A binder to this site on the DUF2188 domain-containing protein from Hyphomicrobiales had to cover hydrophobic side chains spread over strands and a short helix, while accommodating the charged groups and exposed backbone around them. The starting binder was a nanobody (VHH). All structures and outcomes here were computed, not measured, and real binding may differ.

Target sequence: MVTVQSGRHTYYVVQSFSLADGGYVMDKPIEARSEEAALAAARRLAVTKAVTLAFSRAGDPATGEFDGAVLIFSNGELPEELAGALGV

Starting nanobody: EVQLVESGGGLVQPGGSLTLSCAASGSTFSFLGMAWYRQAPGKKRELVAGIGPGGGTRYMDSVKGRFTISRDNAKNSVYLQMNSLRAEDTAVYYCAAVDLTPTGIFEYWGQGTLVTVSS

Predicted structure:
């Protein structure tokens, strides 16, 4: 199905975590322009960050209707609260 | 905002079975990663089982083969089937959810349901 751009598009997000005293700290998320760009950024961050995730989410920002997130990259030992819920 | 309500806890003999349920409201359930955690008195909370939005599952080693997590997106619910229960499974079981959004990752927790395994 070719979905014409009636306001729907896919967001690609890279989320990394840094180690600090007291555990993991969530870094500012990075929006990538494609799956390939997200994977490249995530792989680069994974070299130095304790945890790196990348996911995509398709939807319409004008209406707020979004499909479920698709996990496309995971590296590092996730905080226990996230690992369980993400099934990784 | 997501609200989670657990049910199905109770008293059961060793070797018995229970099914825990968690109903979610306040967001589209299919977006959520879901998990069960447990906490016995005086112990750290620990992951029991999790199931991602895409259906991938994770289990702690001590429950593999005995517990099964599943989800029914039409009913906005996640389930934990617990078989071959042991005294050490006694704990308060918590349902948790994770929502992956463009602006951050958000976690939600239920209030818990007590499971007691006692001979």
């Amino acid at each position: 199905m070719v979905t014409v751009q009636s306001g729907r598009h896919t967001y690609y997000v890279v989320q990394s975590f840094s180690l600090a005293d007291g555990g993991y700290v969530m870094d500012k998320p990075i929006e990538a322009r494609s799956e390939e760009a997200a994977l490249a950024a995530a792989r680069r961050l994974a070299v130095t960050k304790a945890v790196t995730l990348a996911f995509s989410r398709a939807g319409d920002p004008a209406t707020g209707e979004f499909d479920g997130a698709v996990l496309i990259f995971s590296n590092g030992e996730l905080p226990e609260e996230l690992a369980g819920a993400l099934g990784v | 905002e997501v609200q989670l309500v657990e049910s199905g806890g109770g008293l059961v003999q060793p070797g018995g079975s229970l099914t825990l349920s968690c109903a979610a409201s306040g967001s589209t359930f299919s977006f959520l990663g879901m998990a069960w955690y447990r906490q016995a008195p005086g112990k750290k909370r620990e992951l029991v089982a999790g199931i991602g939005p895409g259906g991938g599952t994770r289990y702690m080693d001590s429950v593999k083969g005995r517990f099964t997590i599943s989800r029914d997106n039409a009913k906005n619910s996640v389930y934990l089937q617990m078989n071959s229960l042991r005294a050490e499974d006694t704990a308060v079981y918590y349902c948790a959810a994770v929502d992956l959004t463009p602006t951050g990752i958000f976690e939600y927790w239920g209030q818990g349901t007590l499971v007691t395994v006692s001979s």

Residues were numbered sequentially along each chain, not by an antibody scheme. Each candidate was made by replacements in the best design so far.

The first candidate changed glycine 52 to isoleucine in CDR2, where the glycine grazed target Ala85, Leu86 and Gly87. With this replacement, the binder was predicted to bind about as before. Ile52 rested against target Leu86, and binder Pro53, Val98 and Pro102 gained contacts, while binder Leu47 lost target Glu80. The added contacts brought no evident benefit, and glycine was kept.

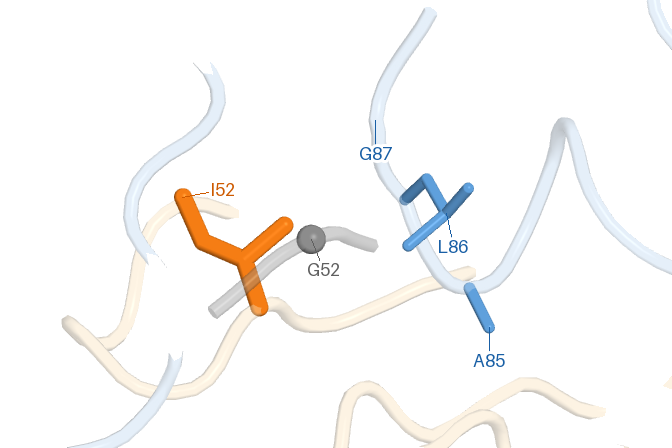
Glycine 52 to isoleucine beside target Ala85, Leu86 and Gly87, with the old residue gray, the new orange and the target's residues blue. Dashes in these pictures mark polar contacts in a single prediction; the description keeps to bonds found in a majority of the models.

Phenylalanine 31 to methionine was paired with glycine 33 to valine in CDR1. Phe31 had lain against target Phe66, Asp67 and Gly68, and Gly33 had brushed target Ala85. This variant was expected to bind less tightly than the best design so far and was dropped. It could not be placed reliably on the target. Loss of the ring or crowding at position 33 could have been responsible.

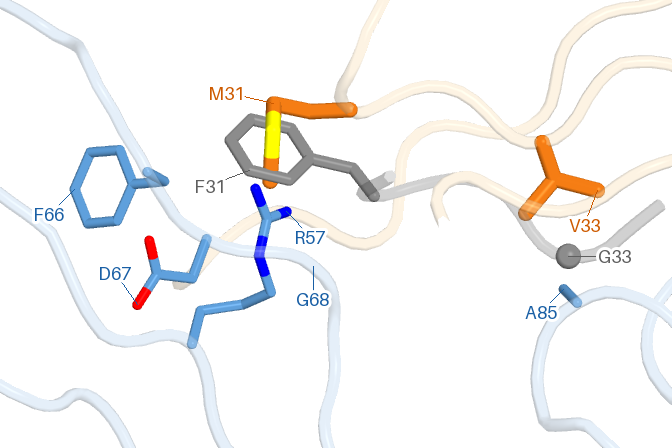
Phenylalanine 31 to methionine and glycine 33 to valine, with target Phe66, Asp67, Gly68 and Ala85.

Glycine 52 to asparagine put a polar group where the glycine skirted target Ala85, Leu86 and Gly87. There was reason to expect neither stronger nor weaker binding. Asn52 only grazed target Ala85 and Leu86. The position seemed to tolerate both asparagine and isoleucine without rewarding either, and glycine stayed.

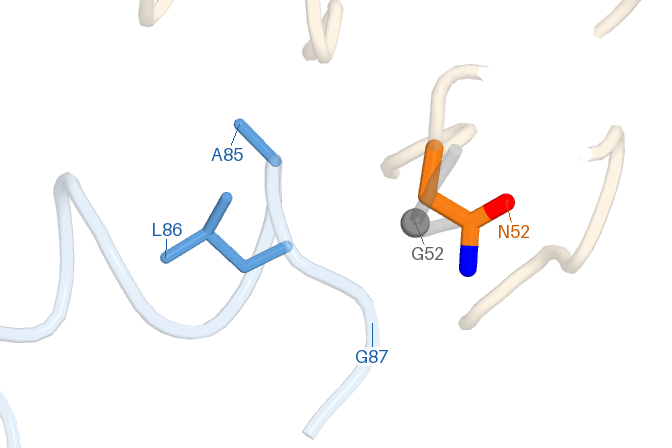
Glycine 52 to asparagine, with target Ala85, Leu86 and Gly87.

Methionine 34 to phenylalanine came with alanine 35 to arginine. Both CDR1 residues had engaged target Ala85, Met34 by a hydrogen bond between backbones and Ala35 by packing. What followed was a predicted impairment of binding, and neither was retained. No dependable arrangement emerged, perhaps because one or both larger side chains prevented a close approach to the helix.

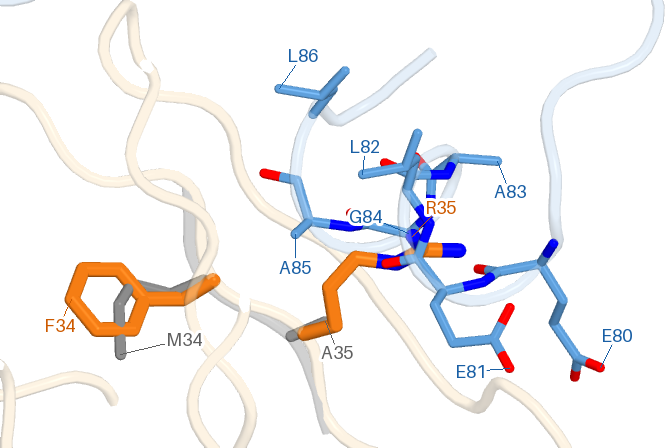
Methionine 34 to phenylalanine and alanine 35 to arginine, overlaid on the earlier pose beside target Glu80 through Leu86.

Glutamate 107 to asparagine removed a CDR3 charge in marginal contact with target Glu81 and Leu82. The computed outcome was no real change in binding, so glutamate remained. Asn107 merely brushed target Leu82, suggesting that removing the charge was of little value by itself.

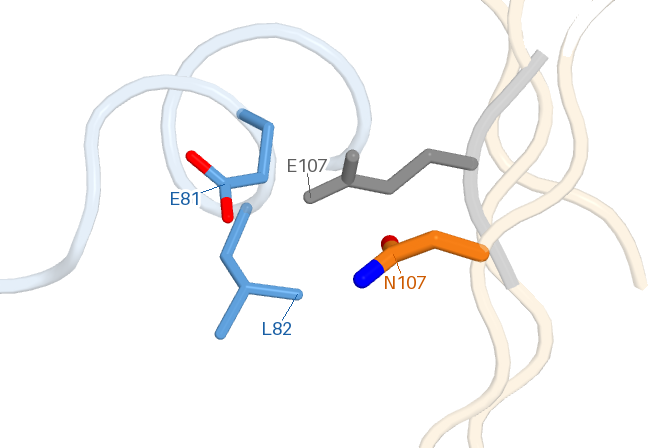
Glutamate 107 to asparagine, with target Glu81 and Leu82.

Leucine 100 to isoleucine altered a CDR3 residue that sat against target Phe55 and Ala69 and hydrogen-bonded through its backbone to target Arg57. With this replacement, the binder was predicted to bind less avidly, and it was set aside. Its placement was uncertain. Since the two residues are isomers, shape probably mattered, with branching next to the backbone fitting poorly.

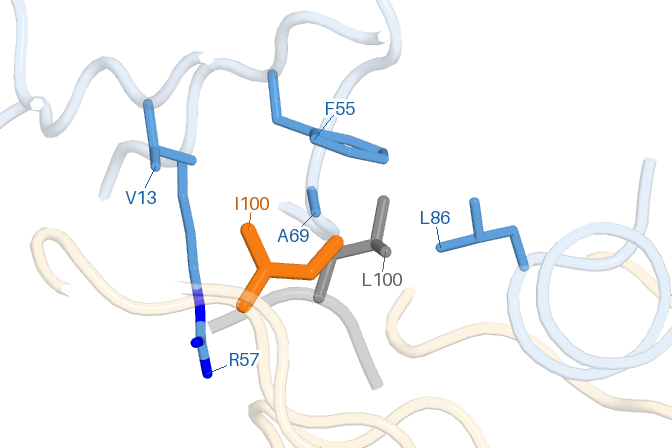
Leucine 100 to isoleucine, with target Phe55, Arg57, Ala69 and Leu86.

Leucine 100 to phenylalanine put a ring at the same contact with target Phe55, Ala69 and Arg57. Taken alone, this variant was expected to bind more tightly, and it became the best design so far. Phe100 preserved those interactions and also reached target Ala85 and Leu86. Spanning strand and helix apparently outweighed two losses: binder Ala35's contact with target Ala85, and the hydrogen bond from framework Tyr37 to the backbone of target Glu81.

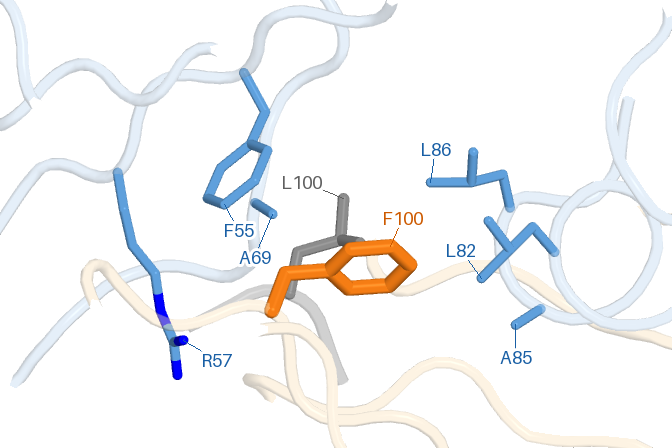
Leucine 100 to phenylalanine, with target Phe55, Arg57, Ala69, Ala85 and Leu86.

Isoleucine 105 to threonine changed a CDR3 residue nestled against target Gln15, Met26 and Leu82. There was reason to expect weaker binding, and isoleucine stayed. The complex was too uncertain to assign contacts, but a smaller, polar side chain plausibly covered this largely hydrophobic patch less well.

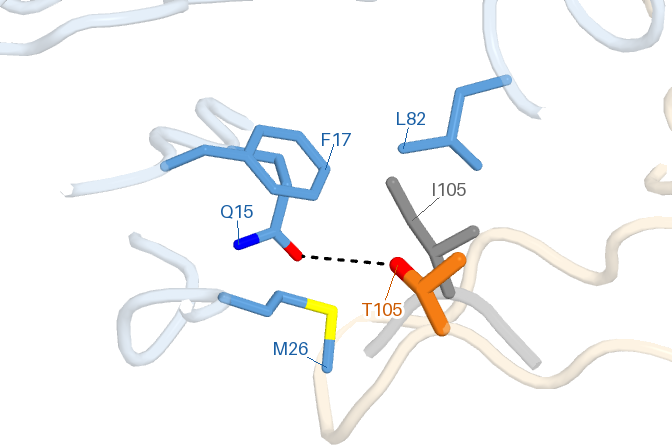
Isoleucine 105 to threonine, with target Gln15, Phe17, Met26 and Leu82.

The binder was next changed by glycine 33 to isoleucine and glycine 56 to alanine, at light contacts with target Ala85 and Gly87, respectively. What followed was a large predicted impairment, and both glycines were kept. No reliable complex was obtained. As with valine, position 33 may have lacked room, although neither candidate separated it from a second replacement.

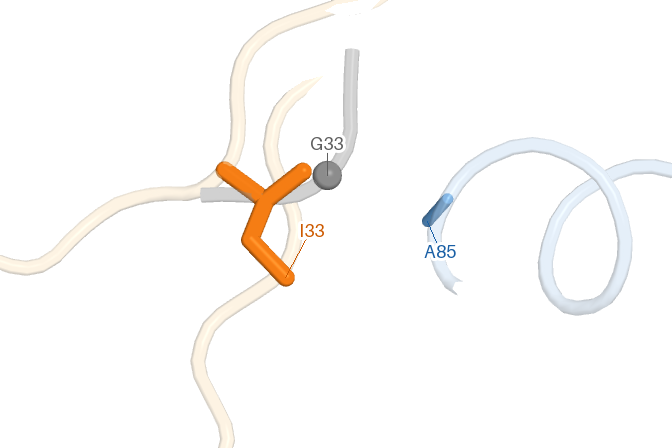
Glycine 33 to isoleucine, with target Ala85.

Proline 53 to lysine accompanied phenylalanine 100 to glutamine. Pro53 in CDR2 had touched target Gly68, while Phe100 had engaged target Phe55, Arg57, Ala69, Ala85 and Leu86. The modelled outcome was a large loss of binding, and the pair was discarded. The new contacts could not be trusted. An amide probably suited the hydrophobic patch poorly, though the lysine might also have disturbed CDR2.

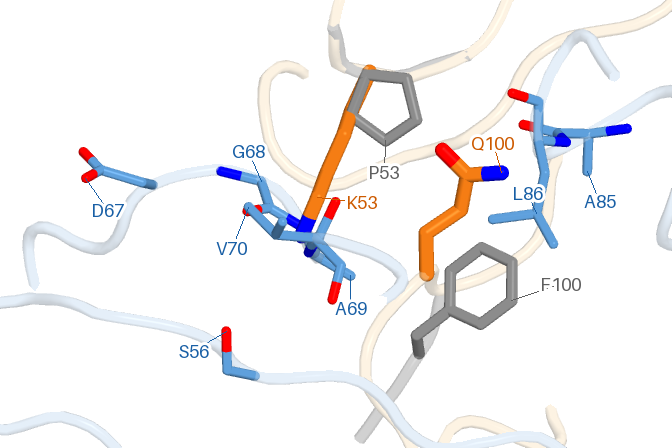
Proline 53 to lysine and phenylalanine 100 to glutamine, overlaid on the earlier pose near target Gly68, Ala69, Ala85 and Leu86.

Phenylalanine 31 to asparagine was combined with phenylalanine 100 to leucine. Phe31 then lay against target Arg57 and Phe66, and Phe100 spanned target Phe55, Ala69 and the helix. With both replacements, the binder was predicted to bind much as before, so the phenylalanines stayed. Asn31 hydrogen-bonded to the target backbone at Phe66 and Gly68, and Leu100 kept the ring's contacts except target Ala85. Binder Ala35, Tyr37 and Val98 regained interactions with the helix. These gains may have offset the loss of the rings.

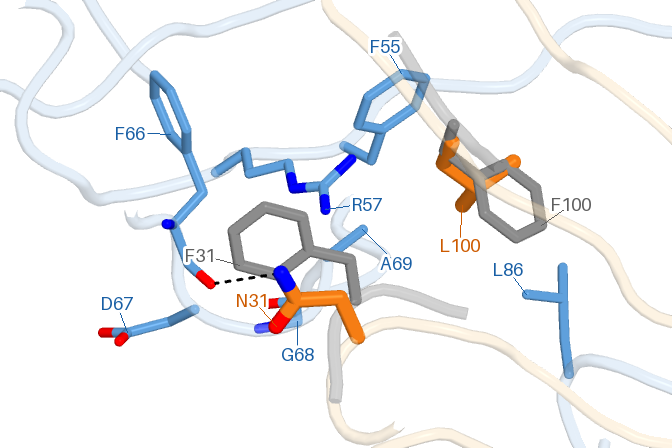
Phenylalanine 31 to asparagine and phenylalanine 100 to leucine, with target Phe55, Phe66, Gly68 and Leu86.

Proline 102 to tyrosine and glutamate 107 to tyrosine were made together in CDR3. Pro102 had skimmed target Val13, Pro29 and Glu31, and Glu107 now lay against the like-charged target Glu81. This variant was expected to bind far more tightly and became the best design so far. Tyr102 met target Tyr11, Pro61 and Phe66, while Tyr107 met target Met26, Glu81 and Leu82; binder Phe31 and Ile105 also changed some partners. Broader aromatic packing and relief of repulsion were likely reasons, but neither replacement could be credited separately.

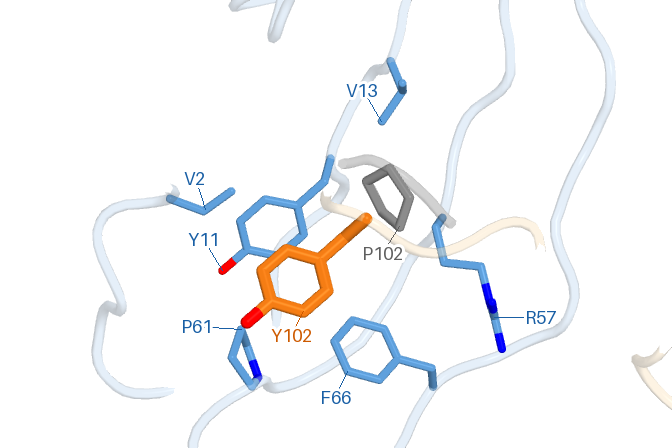
Proline 102 to tyrosine near target Tyr11, Arg57, Pro61 and Phe66, with the old binder overlaid on the new pose.

Phenylalanine 106 to valine shrank a CDR3 residue that had no persistent contact with the target. There was reason to expect stronger binding, and the replacement was carried forward. Val106 likewise stayed off the interface, but binder Met34 and Tyr37 regained hydrogen bonds to the target backbone at Ala85 and Glu81, and binder Ala35 again met target Ala85. A backbone hydrogen bond between binder Ile51 and target Gly84 disappeared, as did binder Tyr107's contact with target Leu82. The effect was presumably indirect, through how the nanobody sat against the helix.

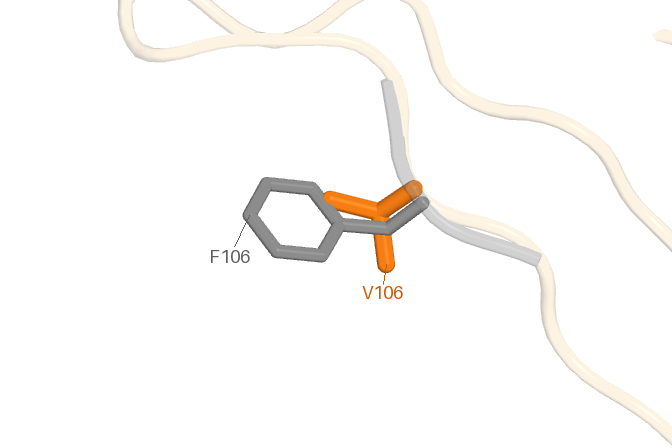
Phenylalanine 106 to valine, with no target residue near enough to draw.

The binder was then changed by phenylalanine 100 to leucine alone. The ring had contacted target Phe55, Ala69, Leu82 and Leu86, with the backbone bonded to target Arg57. What followed was a severe predicted impairment, and Phe100 was retained. The binder shifted, taking Leu100 to target Lys28 and Pro29, while binder Arg58 and Tyr102 lost contact with target Gly87 and Arg57, respectively. Leucine had been accommodated in earlier designs, so reliance on the ring seemed to depend on the surrounding sequence.

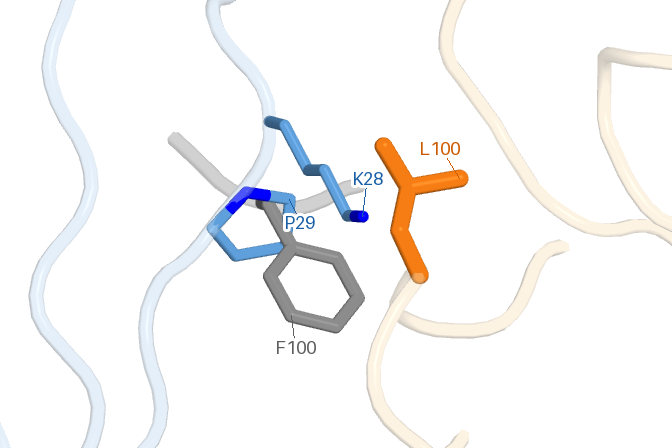
Phenylalanine 100 to leucine near target Lys28 and Pro29, with the old binder overlaid on the new pose.

Arginine 58 to valine shortened a CDR2 side chain that ran along target Ala83, Gly84 and Gly87 and hydrogen-bonded to the backbone of target Val88. The predicted outcome was a large loss of binding, and arginine stayed. The variant had no well-defined placement, probably because valine offered neither the reach nor a side-chain hydrogen-bond donor.

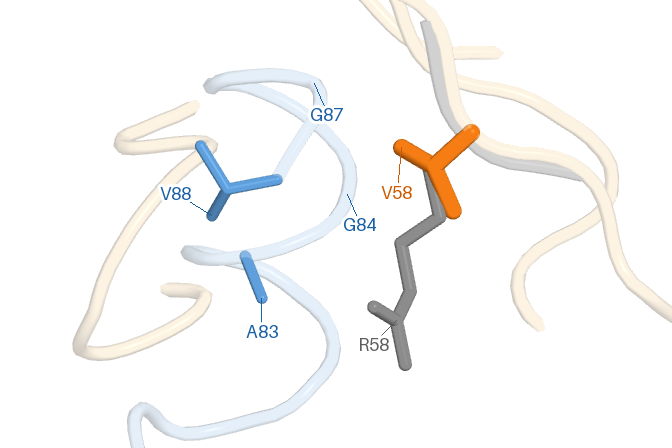
Arginine 58 to valine, overlaid on the earlier pose beside target Ala83, Gly84, Gly87 and Val88.

Glycine 56 to alanine was joined with phenylalanine 100 to leucine. Gly56 in CDR2 had grazed target Leu86 and Gly87, and Phe100 had sat among target Phe55, Ala69, Leu82 and Leu86. With this pair, the binder was predicted to bind far less avidly, and it was dropped. In the shifted complex, neither new residue held a lasting contact, and binder Tyr37, Arg58 and Ile105 lost packing interactions. Leucine alone had already been very costly, leaving the role of alanine unresolved.

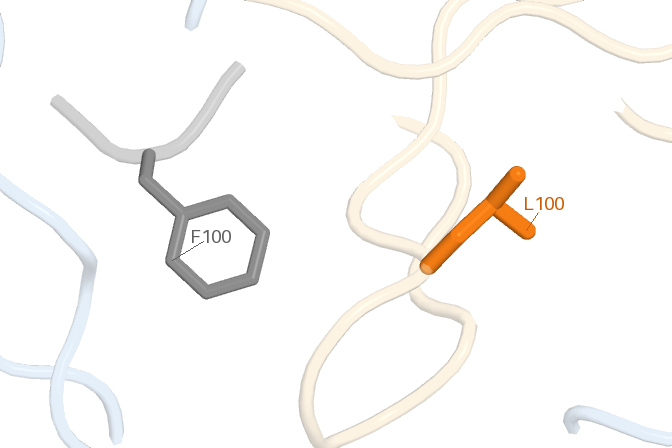
Phenylalanine 100 to leucine, with the old binder overlaid on the new pose and no target residue near enough to draw.

Arginine 58 to tryptophan put a broad ring where the arginine met target Ala83, Gly84, Gly87 and Val88. Taken alone, this variant was expected to bind much less tightly than the best design so far and was not kept. Its position on the target was unresolved. Together with valine, it suggested that bulk or hydrophobicity could not substitute for a long, flexible, positively charged donor.

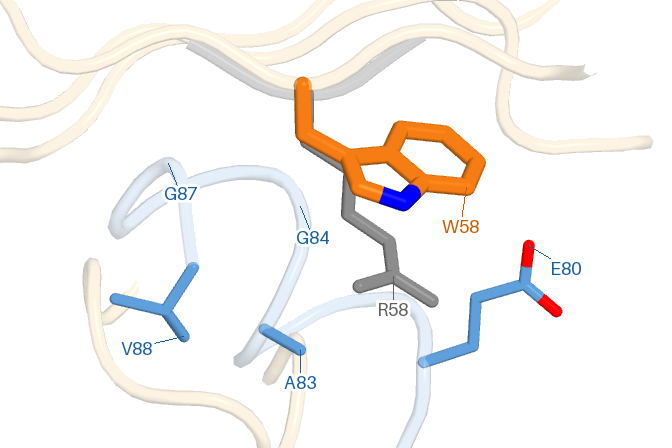
Arginine 58 to tryptophan, overlaid on the earlier pose beside target Ala83, Gly84, Gly87 and Val88.

Tyrosine 102 to tryptophan enlarged a ring lying among target Tyr11, Arg57, Pro61 and Phe66. There was reason to expect much weaker binding, and tyrosine remained. No trustworthy contacts emerged, but the indole may have been too large for a space that suited a single ring.

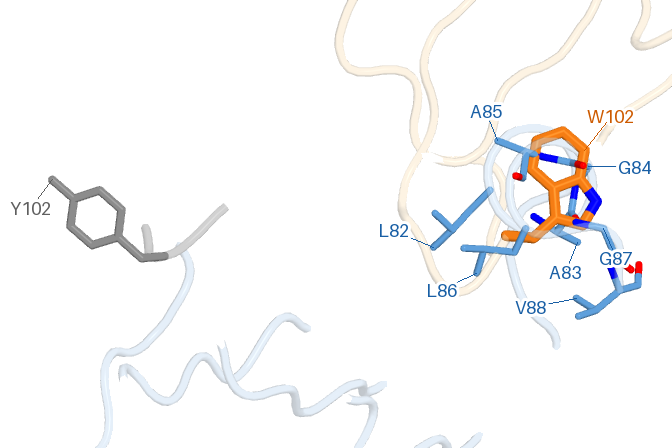
Tyrosine 102 to tryptophan, overlaid on the earlier pose with target Leu82 through Val88.

The best design overall combined leucine 100 to phenylalanine, proline 102 to tyrosine, phenylalanine 106 to valine and glutamate 107 to tyrosine. It was predicted to bind far better than the starting nanobody, with a confidently modelled interface.

Final nanobody: EVQLVESGGGLVQPGGSLTLSCAASGSTFSFLGMAWYRQAPGKKRELVAGIGPGGGTRYMDSVKGRFTISRDNAKNSVYLQMNSLRAEDTAVYYCAAVDFTYTGIVYYWGQGTLVTVSS

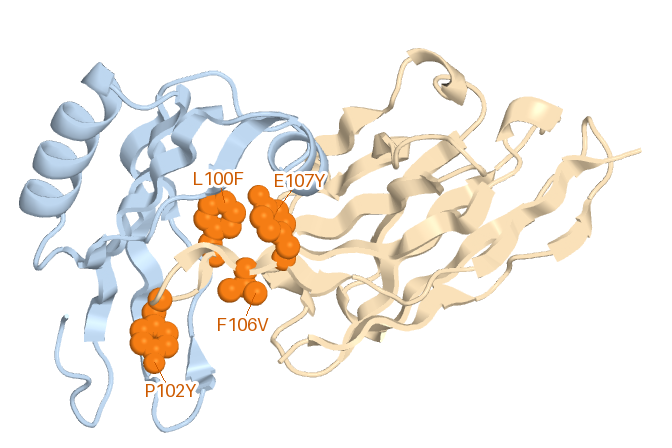
The final complex, with the target pale blue, the binder pale orange and the side chains that differ from the start as orange spheres.

The predictions favored a CDR3 that covered the target's hydrophobic surface with closely fitted side chains: Phe100 between target Phe55 and the helix, Ile105 against target Gln15, Met26 and Phe55, and the jointly introduced Tyr102 and Tyr107 toward target Tyr11 and Met26, respectively. Valine was preferred to phenylalanine at position 106, outside the interface. In CDR2, they favored Arg58 for reaching the target's terminal backbone. The final interface also included a salt bridge from binder Asp99 to target Arg57 and helix contacts from framework Tyr37 and Leu47, none of which was varied.

The predictions disfavored isoleucine or leucine in place of Phe100, threonine at 105, tryptophan at 102, and valine or tryptophan at 58, while added bulk at 52 brought nothing. More tentatively, since the evidence came only from paired replacements, they favored keeping binder positions 33 and 35 small, on either side of the backbone hydrogen bond from Met34 to the target helix.